Scientist: The target is a FadR family transcriptional regulator from Vagococcus, possibly just one domain of it: MESLAQKTEIKLLAYIKDHQLMPGDRLPGEPQLAKTLHVGRSTLREVIRALSAKKVLEVKRGAGTFILSKDIYGDDPLGFATVKDRIQLTKNLVDIRYLLEPTMASLAAQKASPAEIDTLQRLHLAINQLIKEGNEAHLTLDKEFHLTIAAASKNVALLRLIPVINNSIDLYGEFTAKREINNTGRHHQDILQAITEGDSQGAYDAMLIHMAHNRERLNRYLVDLENTTKGERHDNQSNTQ

The starting design is a 79-residue minibinder: GDDDDDDDSSKAIAAALALLAELLFGVGPDEVDKFLDDVMNDRAKRHKAMQKLMERLDSIDEDQVDEFVEKLQKLLKKI

The two are predicted to dock like this:
Amino acid sequence: MESLAQKTEIKLLAYIKDHQLMPGDRLPGEPQLAKTLHVGRSTLREVIRALSAKKVLEVKRGAGTFILSKDIYGDDPLGFATVKDRIQLTKNLVDIRYLLEPTMASLAAQKASPAEIDTLQRLHLAINQLIKEGNEAHLTLDKEFHLTIAAASKNVALLRLIPVINNSIDLYGEFTAKREINNTGRHHQDILQAITEGDSQGAYDAMLIHMAHNRERLNRYLVDLENTTKGERHDNQSNTQ
Amino acid sequence: GDDDDDDDSSKAIAAALALLAELLFGVGPDEVDKFLDDVMNDRAKRHKAMQKLMERLDSIDEDQVDEFVEKLQKLLKKI
């Protein structure tokens, strides 16, 4: 069972969240806050000290208690799954794809079977058709396209790790739904053509361009999102300029 | 949306990322963010990391992959 301090911490964090208090905002004084939360003053003081030690709050002597970090606004107030953590996880997974997938394509150009090339051709055509129709099912086929390349590389690590990485990125669908798809057909065509021709360096280069483009667009989106949460409470809301 | 399981999935992904970074780059879970930031912002470090990654991918045997994949799949079964 939760201790009295743990229950009080939950109430305090809920209060901050419900009132949409931001870094730099000041909490009510401890007597008023204890009354509002229906908790003892000594317990509330203990909780404030604990949150200050974790850098969630800052007690400024003579000035009050201030919100220090936006980590409070995540679904896990102890910071395990904040929006900031999800942004960083997505960036890390996309960076790993950037480092892995050009080599994967190069190996596939050397080792792909005729059946694997045929599968890539069918996926490429289906993806283009679904994009043209505005049907988001192309996202699933895109993963199959990359998985088929991983299988064609004949590298056991790539075959097993690529689907894990790509499925993990999909869990943050709100970030992937913001990516633009205008260049996907062209990039996939260049990759497929190099693999079909057995052109290892061409496949490497085509995949690098594809990954770099996708990474750059995602990072720009994530930087904009991050600046909105860090810089100003009210800027960038109507920045569709 | 308070009843969504996204938070549990995020913890699983963070654990999977830590295992992946250790396998691929030999870095600990606390160093992943800095390592990738350093590599992606420095061309010389990036080229070196890609070369070492290619060598690492060639050296990982099937038993090591099976063990890591089992751990990763277990962590990600929440999906």

How does it sit?

Colleague: All structures and outcomes here are computed, and no experiment backs them. The binder's four helices cover a largely helical, hydrophobic surface. Its Leu20, Leu24 and Phe25 meet target Ile96, Leu100 and Leu99, respectively, and its Met40, Met50 and Leu53 also gather around Leu99. Binder Leu57 makes a backbone hydrogen bond to target Asn155. Helix 4 runs along target Val156, Arg160 and Val164, with binder Asp66 forming a salt bridge to Arg160.

Scientist: Take p.Leu17Ile + p.Leu72Lys. Binder Leu17 rests on target Asn92, and Leu72 on Val164. What happens?

Colleague: Predicted affinity is far lower. Ile17 still meets Asn92, but the pose shifts, and Lys72 leaves Val164 for target Leu78 and Phe80, hydrogen-bonding to the Leu78 backbone. A charge may suit the Val164 patch poorly, though either substitution could contribute.

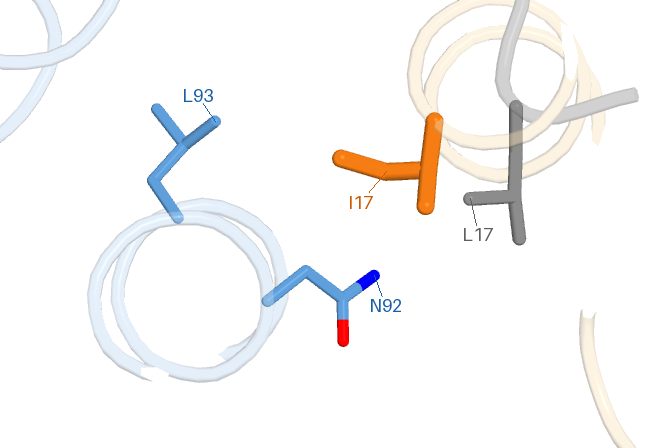
The p.Leu17Ile site with target Asn92 and Leu93, showing the old side chain in gray, the new one in orange and target residues in blue. The close-ups each come from a single predicted structure, whose polar contacts are dashed; only those that persist from model to model count as bonds in the text.

Scientist: What about p.Asp33Glu? That helix 2 aspartate touches target Gln88 and hydrogen-bonds to Asn92.

Colleague: It is predicted to be neutral. The longer glutamate only grazes both residues, so the hydrogen bond seems dispensable. The starting sequence remains the working design.

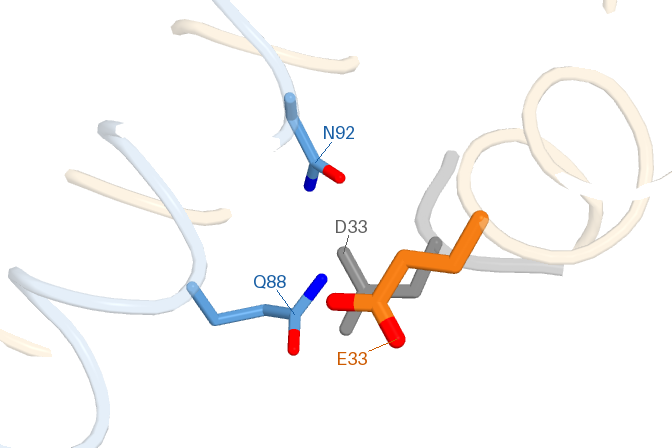
The p.Asp33Glu substitution beside target Gln88 and Asn92.

Scientist: And p.Asp7Thr + p.Asp33Glu, which also changes an aspartate with no steady target contact?

Colleague: Predicted affinity is about the same, and neither is kept. Thr7 finds no lasting partner, while Glu33 lies against target Gln88. Position 7 probably contributes little to the interface.

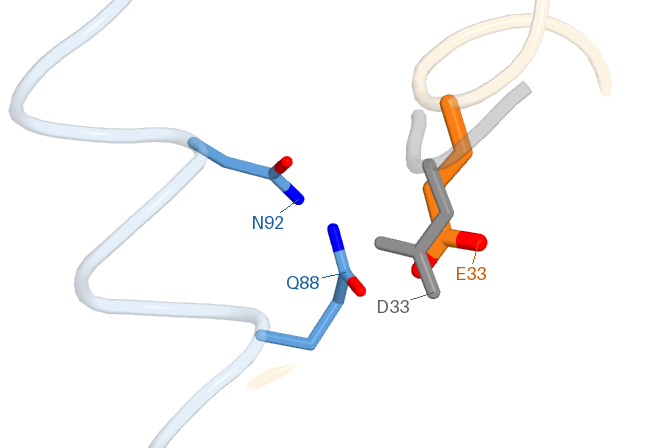
The p.Asp33Glu site in the double mutant, with target Gln88 and Asn92.

Scientist: How does p.Val39Trp + p.Leu76Tyr fare? Binder Val39 contacts target Leu99, and Leu76 brushes Val164 and Ser168.

Colleague: The pair is predicted to be strongly deleterious. No reliable binding arrangement emerges, so I can't describe new contacts. Aromatic bulk may be hard to accommodate at one or both sites.

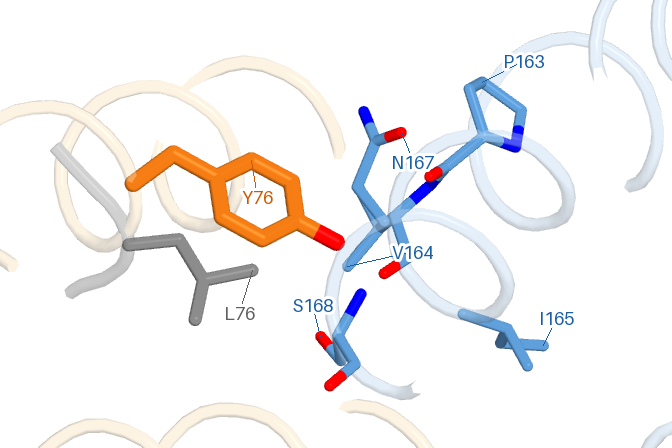
The p.Leu76Tyr substitution near target Val164, Ile165 and Ser168.

Scientist: In helix 1, Ala14 sits against target Leu89. What does p.Ala14Pro do?

Colleague: It comes out neutral by the score and is not adopted. Pro14 has no consistent target contact, suggesting that the alanine's was minor. Proline often disrupts helices, and the contacts don't explain why it is tolerated here.

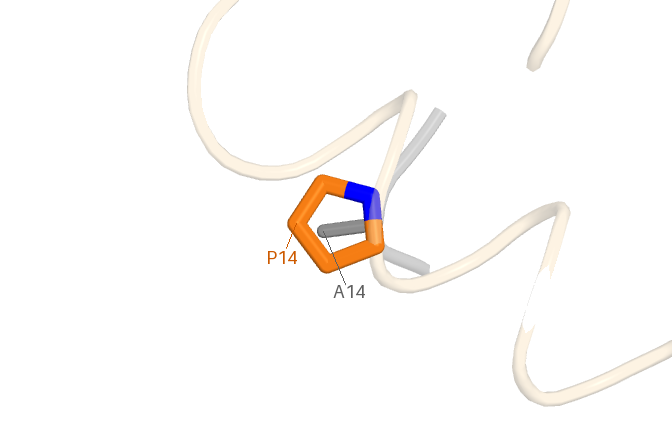
The p.Ala14Pro site, with no target residue near enough to draw.

Scientist: Consider p.Leu20Glu + p.Leu72Met. Binder Leu20 lies against target Ile96 and Ile165, and Leu72 against Val164.

Colleague: That mutant is far inferior by the score. Met72 preserves the Val164 contact, while Glu20 keeps Ile165 but loses Ile96. I suspect the cost of placing a carboxylate among hydrophobic side chains, although it isn't tested alone.

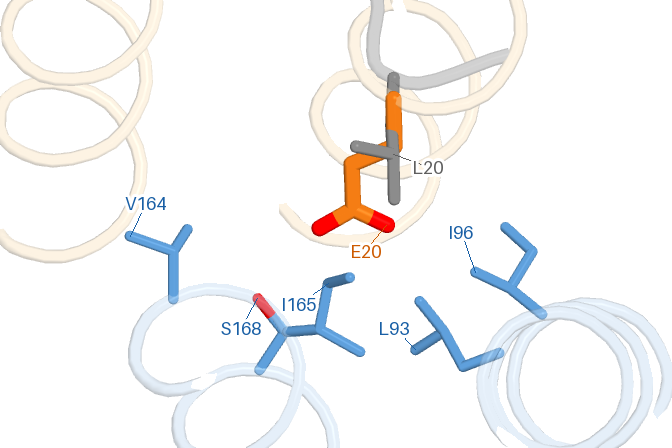
The p.Leu20Glu substitution among target Leu93, Ile96 and Ile165.

Scientist: Met40, in binder helix 2, reaches target Asp95, Tyr98, Leu99 and Arg215. What about p.Met40Leu?

Colleague: It is predicted to be beneficial, and this mutant becomes the working design. Leu40 gives up Arg215 but holds the other three. Elsewhere, binder Ser9 gains a hydrogen bond to target Asp85, while Asp33 loses its bond to Asn92. A shorter, less flexible hydrophobe may settle more readily against Tyr98 and Leu99.

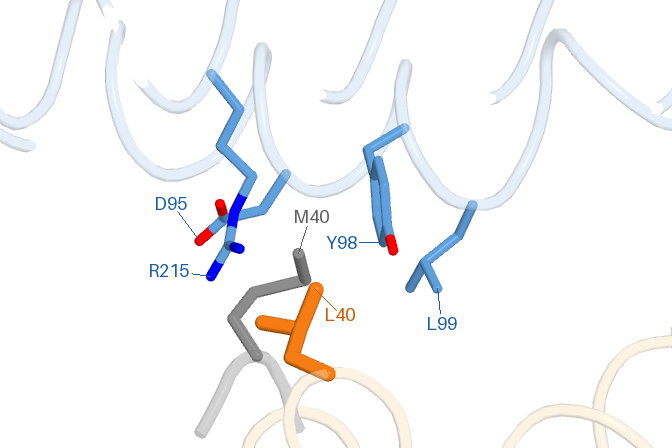
The p.Met40Leu substitution with target Asp95, Tyr98, Leu99 and Arg215.

Scientist: On that background, what of p.Leu24Phe + p.Leu57Arg? Binder Leu24 meets target Leu100. Leu57 touches Asn155 and Leu158, with its backbone bonded to Asn155.

Colleague: Predicted affinity is much lower, and the binder has no dependable placement. The ring could crowd Leu100, or the charge could be unwelcome beside Leu158, but I can't separate the two.

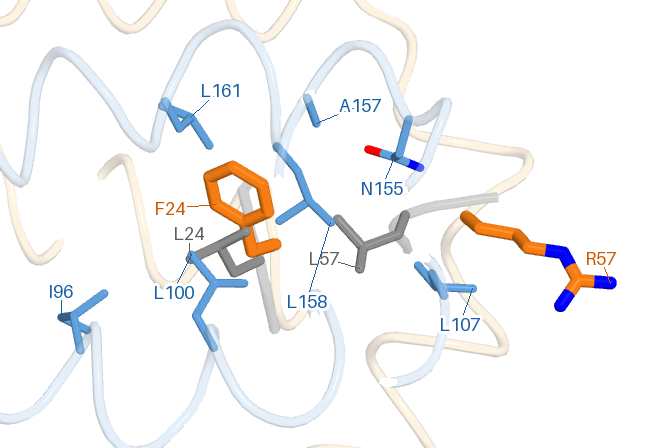
The p.Leu24Phe + p.Leu57Arg sites with target Leu100, Asn155 and Leu158.

Scientist: In the working design, Leu20 only skims target Leu93, Ile96, Leu161 and Ile165. How about p.Leu20Ile?

Colleague: It is inferior by the score. Ile20 does settle against Ile96, but binder Leu17 loses that same partner, and Ile13 loses target Gln88. Branching close to the backbone may alter how helix 1 seats, so one firmer contact needn't improve the whole interface.

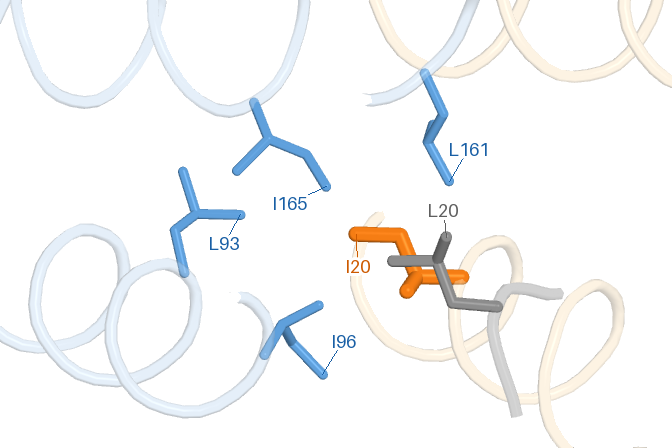
The p.Leu20Ile substitution with target Leu93, Ile96, Leu161 and Ile165.

Scientist: What comes of p.Phe25Tyr + p.Leu57Ala? Binder Phe25 leans on target Leu99, and Leu57 on Asn155 and Leu158.

Colleague: Together they are predicted to be highly deleterious, leaving the binder's position uncertain. Alanine could leave a gap by Leu158, and tyrosine adds a hydroxyl near a nonpolar patch. Both mutants replacing Leu57 fare badly, but each carries another substitution.

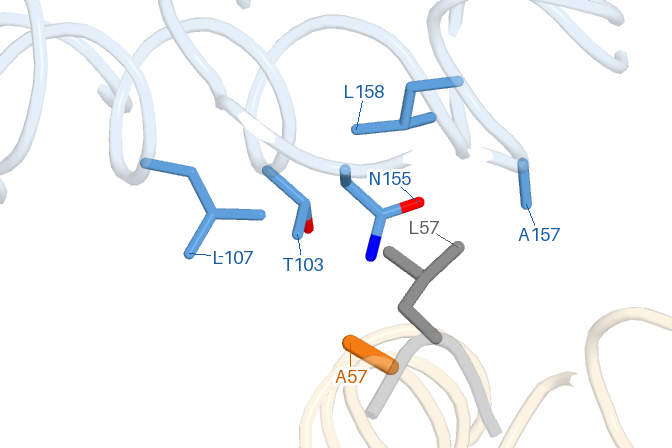
The p.Leu57Ala substitution near target Asn155, Ala157 and Leu158.

Scientist: And p.Leu24Val alone, where the leucine contacts target Leu100?

Colleague: Predicted affinity is sharply lower. Val24 makes only glancing contact with target Ile96, Leu100 and Leu161, and binder Ser9 loses its hold on Asp85. Valine seems too short to fill this hydrophobic space.

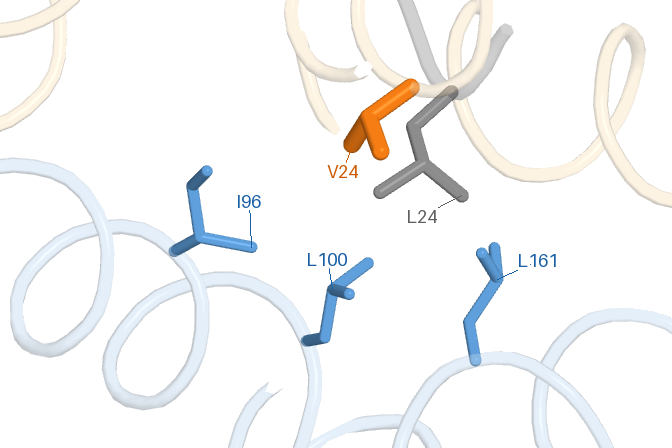
The p.Leu24Val substitution facing target Ile96, Leu100 and Leu161.

Scientist: Take p.Glu22Asn + p.Ile79Val. Binder Glu22 has no stable target contact, and the terminal Ile79 touches Asp85 and Leu89.

Colleague: This mutant is superior by the score, so both substitutions join Leu40 in the working design. Asn22 has no steady partner either. Val79 retains both contacts, adds target Arg86 and bonds to it through its own backbone. The smaller side chain may let the terminus tuck in, although removing Glu22's charge could also matter.

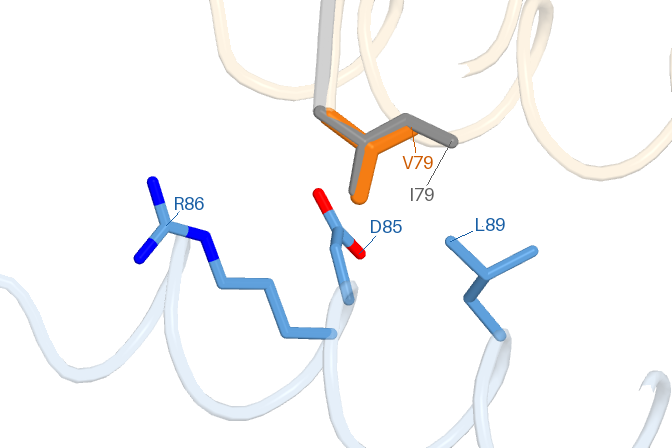
The p.Ile79Val substitution with target Asp85, Arg86 and Leu89.

Scientist: In helix 4, Leu72 rests on target Val164, and Leu76 now on Leu89. What does p.Leu72Arg + p.Leu76Ile give?

Colleague: Lower predicted affinity. The pose shifts, with Arg72 hydrogen-bonding to the backbone of target Leu78 and Ile76 moving to Gly79. This echoes Lys72, suggesting that a positive charge here favors a different seating, though neither is tested singly.

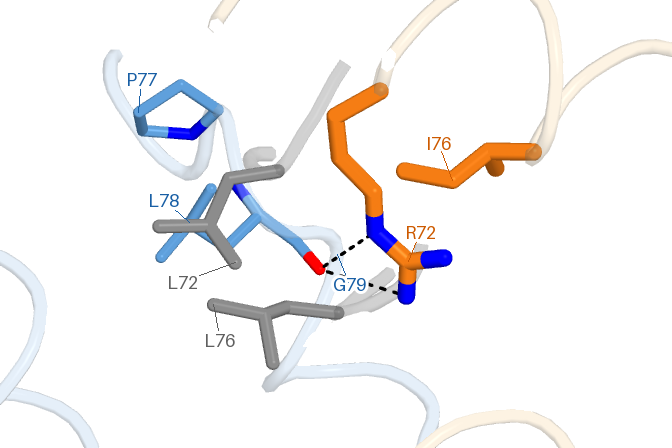
The p.Leu72Arg + p.Leu76Ile sites with target Pro77, Leu78 and Gly79.

Scientist: How does p.Leu24Met compare with the leucine against target Leu100?

Colleague: It is predicted to be deleterious. Met24 still reaches Leu100, but binder Leu17 loses target Ile96. Taken with the valine result, this suggests that hydrophobicity alone is insufficient and that leucine's shape matters.

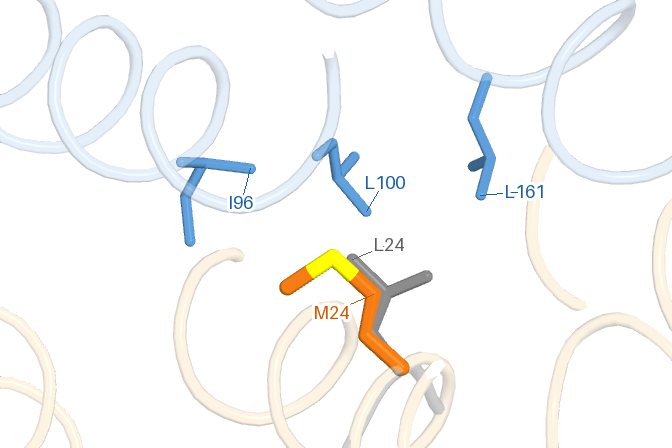
The p.Leu24Met substitution beside target Ile96, Leu100 and Leu161.

Scientist: What about p.Ser10Ile + p.Asp61Lys? Binder Ser10 hydrogen-bonds to target Asp85, and Asp61, in a loop, just brushes Val156.

Colleague: By the score, it is greatly inferior. Ile10 has no hydroxyl to offer and scarcely meets Asp85, while Lys61 has no persistent contact. The lost hydrogen bond is a plausible cause, but the charge reversal may share the blame.

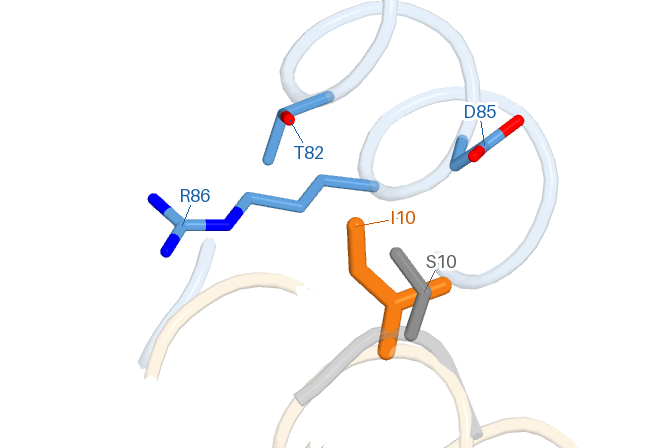
The p.Ser10Ile substitution near target Thr82, Asp85 and Arg86.

Scientist: Leu53, in binder helix 3, lies on target Leu100 and Thr103. What happens with p.Leu53Gln?

Colleague: Predicted affinity is essentially unchanged, and the working design keeps leucine. Gln53 maintains the Leu100 contact and hydrogen-bonds to target Thr103 and the Leu99 backbone. Those bonds probably offset the cost of bringing an amide into the interface.

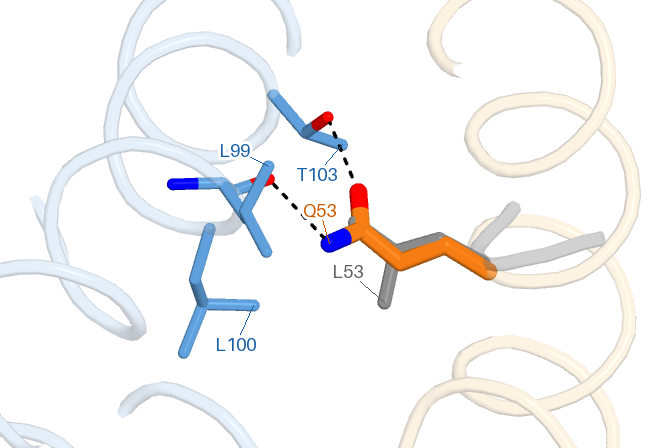
The p.Leu53Gln substitution with target Leu99, Leu100 and Thr103.

Scientist: And p.Leu72Val + p.Leu76Val, replacing the leucines on target Val164 and Leu89?

Colleague: The pair is predicted to be deleterious. Val72 contacts target Leu78 and Phe80 instead, Val76 also meets Phe80, and binder Ser9 loses Asp85. Valines may lack the reach for the original partners, and they favor helices less than leucines do.

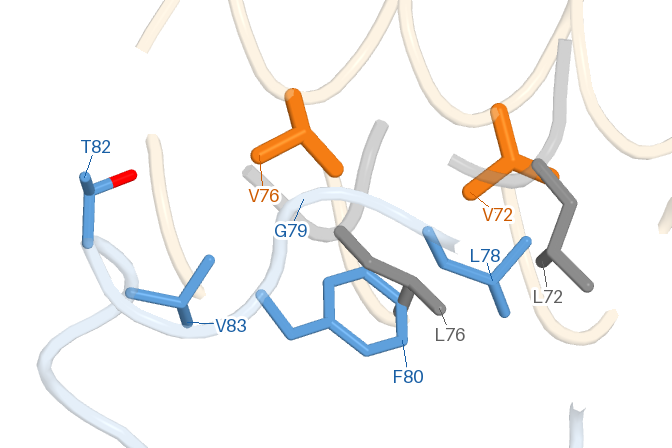
The p.Leu72Val + p.Leu76Val sites with target Leu78, Gly79 and Phe80.

Scientist: Which design is best overall?

Colleague: The one carrying p.Glu22Asn + p.Met40Leu + p.Ile79Val. Its predicted affinity is far higher than the starting design's, and its interface is modelled with confidence.

Its sequence is: GDDDDDDDSSKAIAAALALLANLLFGVGPDEVDKFLDDVLNDRAKRHKAMQKLMERLDSIDEDQVDEFVEKLQKLLKKV

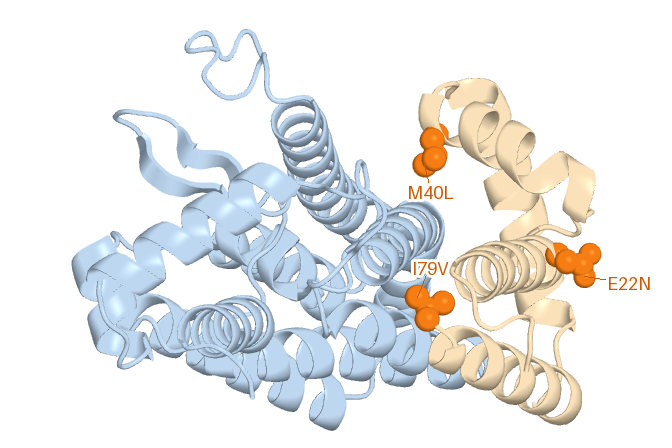
The whole final complex, with the target in pale blue, the binder in pale orange and side chains that differ from the start as orange spheres.

Scientist: So what does this target want from a binder?

Colleague: The predictions favor well-fitted hydrophobic side chains over the target's Ile96, Tyr98, Leu99 and Leu100. The clearest evidence is for leucine at binder positions 20, 24 and 40, each preferred to an alternative tested alone. Paired substitutions suggest, less firmly, keeping Leu57 against target Leu158, Leu72 against Val164 and Leu76 against Leu89, along with Phe25 and Val39 around Leu99.

Polar groups appear to fit where they have partners: binder Ser9 and Ser10 with target Asp85, the Leu57 backbone with Asn155, and the Val79 backbone with Arg86. The salt bridge from binder Asp66 to target Arg160 persists, though its value is untested. Binder positions 7, 14, 33 and 53 tolerate the substitutions tried.

The predictions disfavor isoleucine at binder position 20 and valine or methionine at 24. More tentatively, they argue against charges at 20, 57 and 72, added aromatic bulk at hydrophobic contacts, and shortening the leucines at 57, 72 and 76.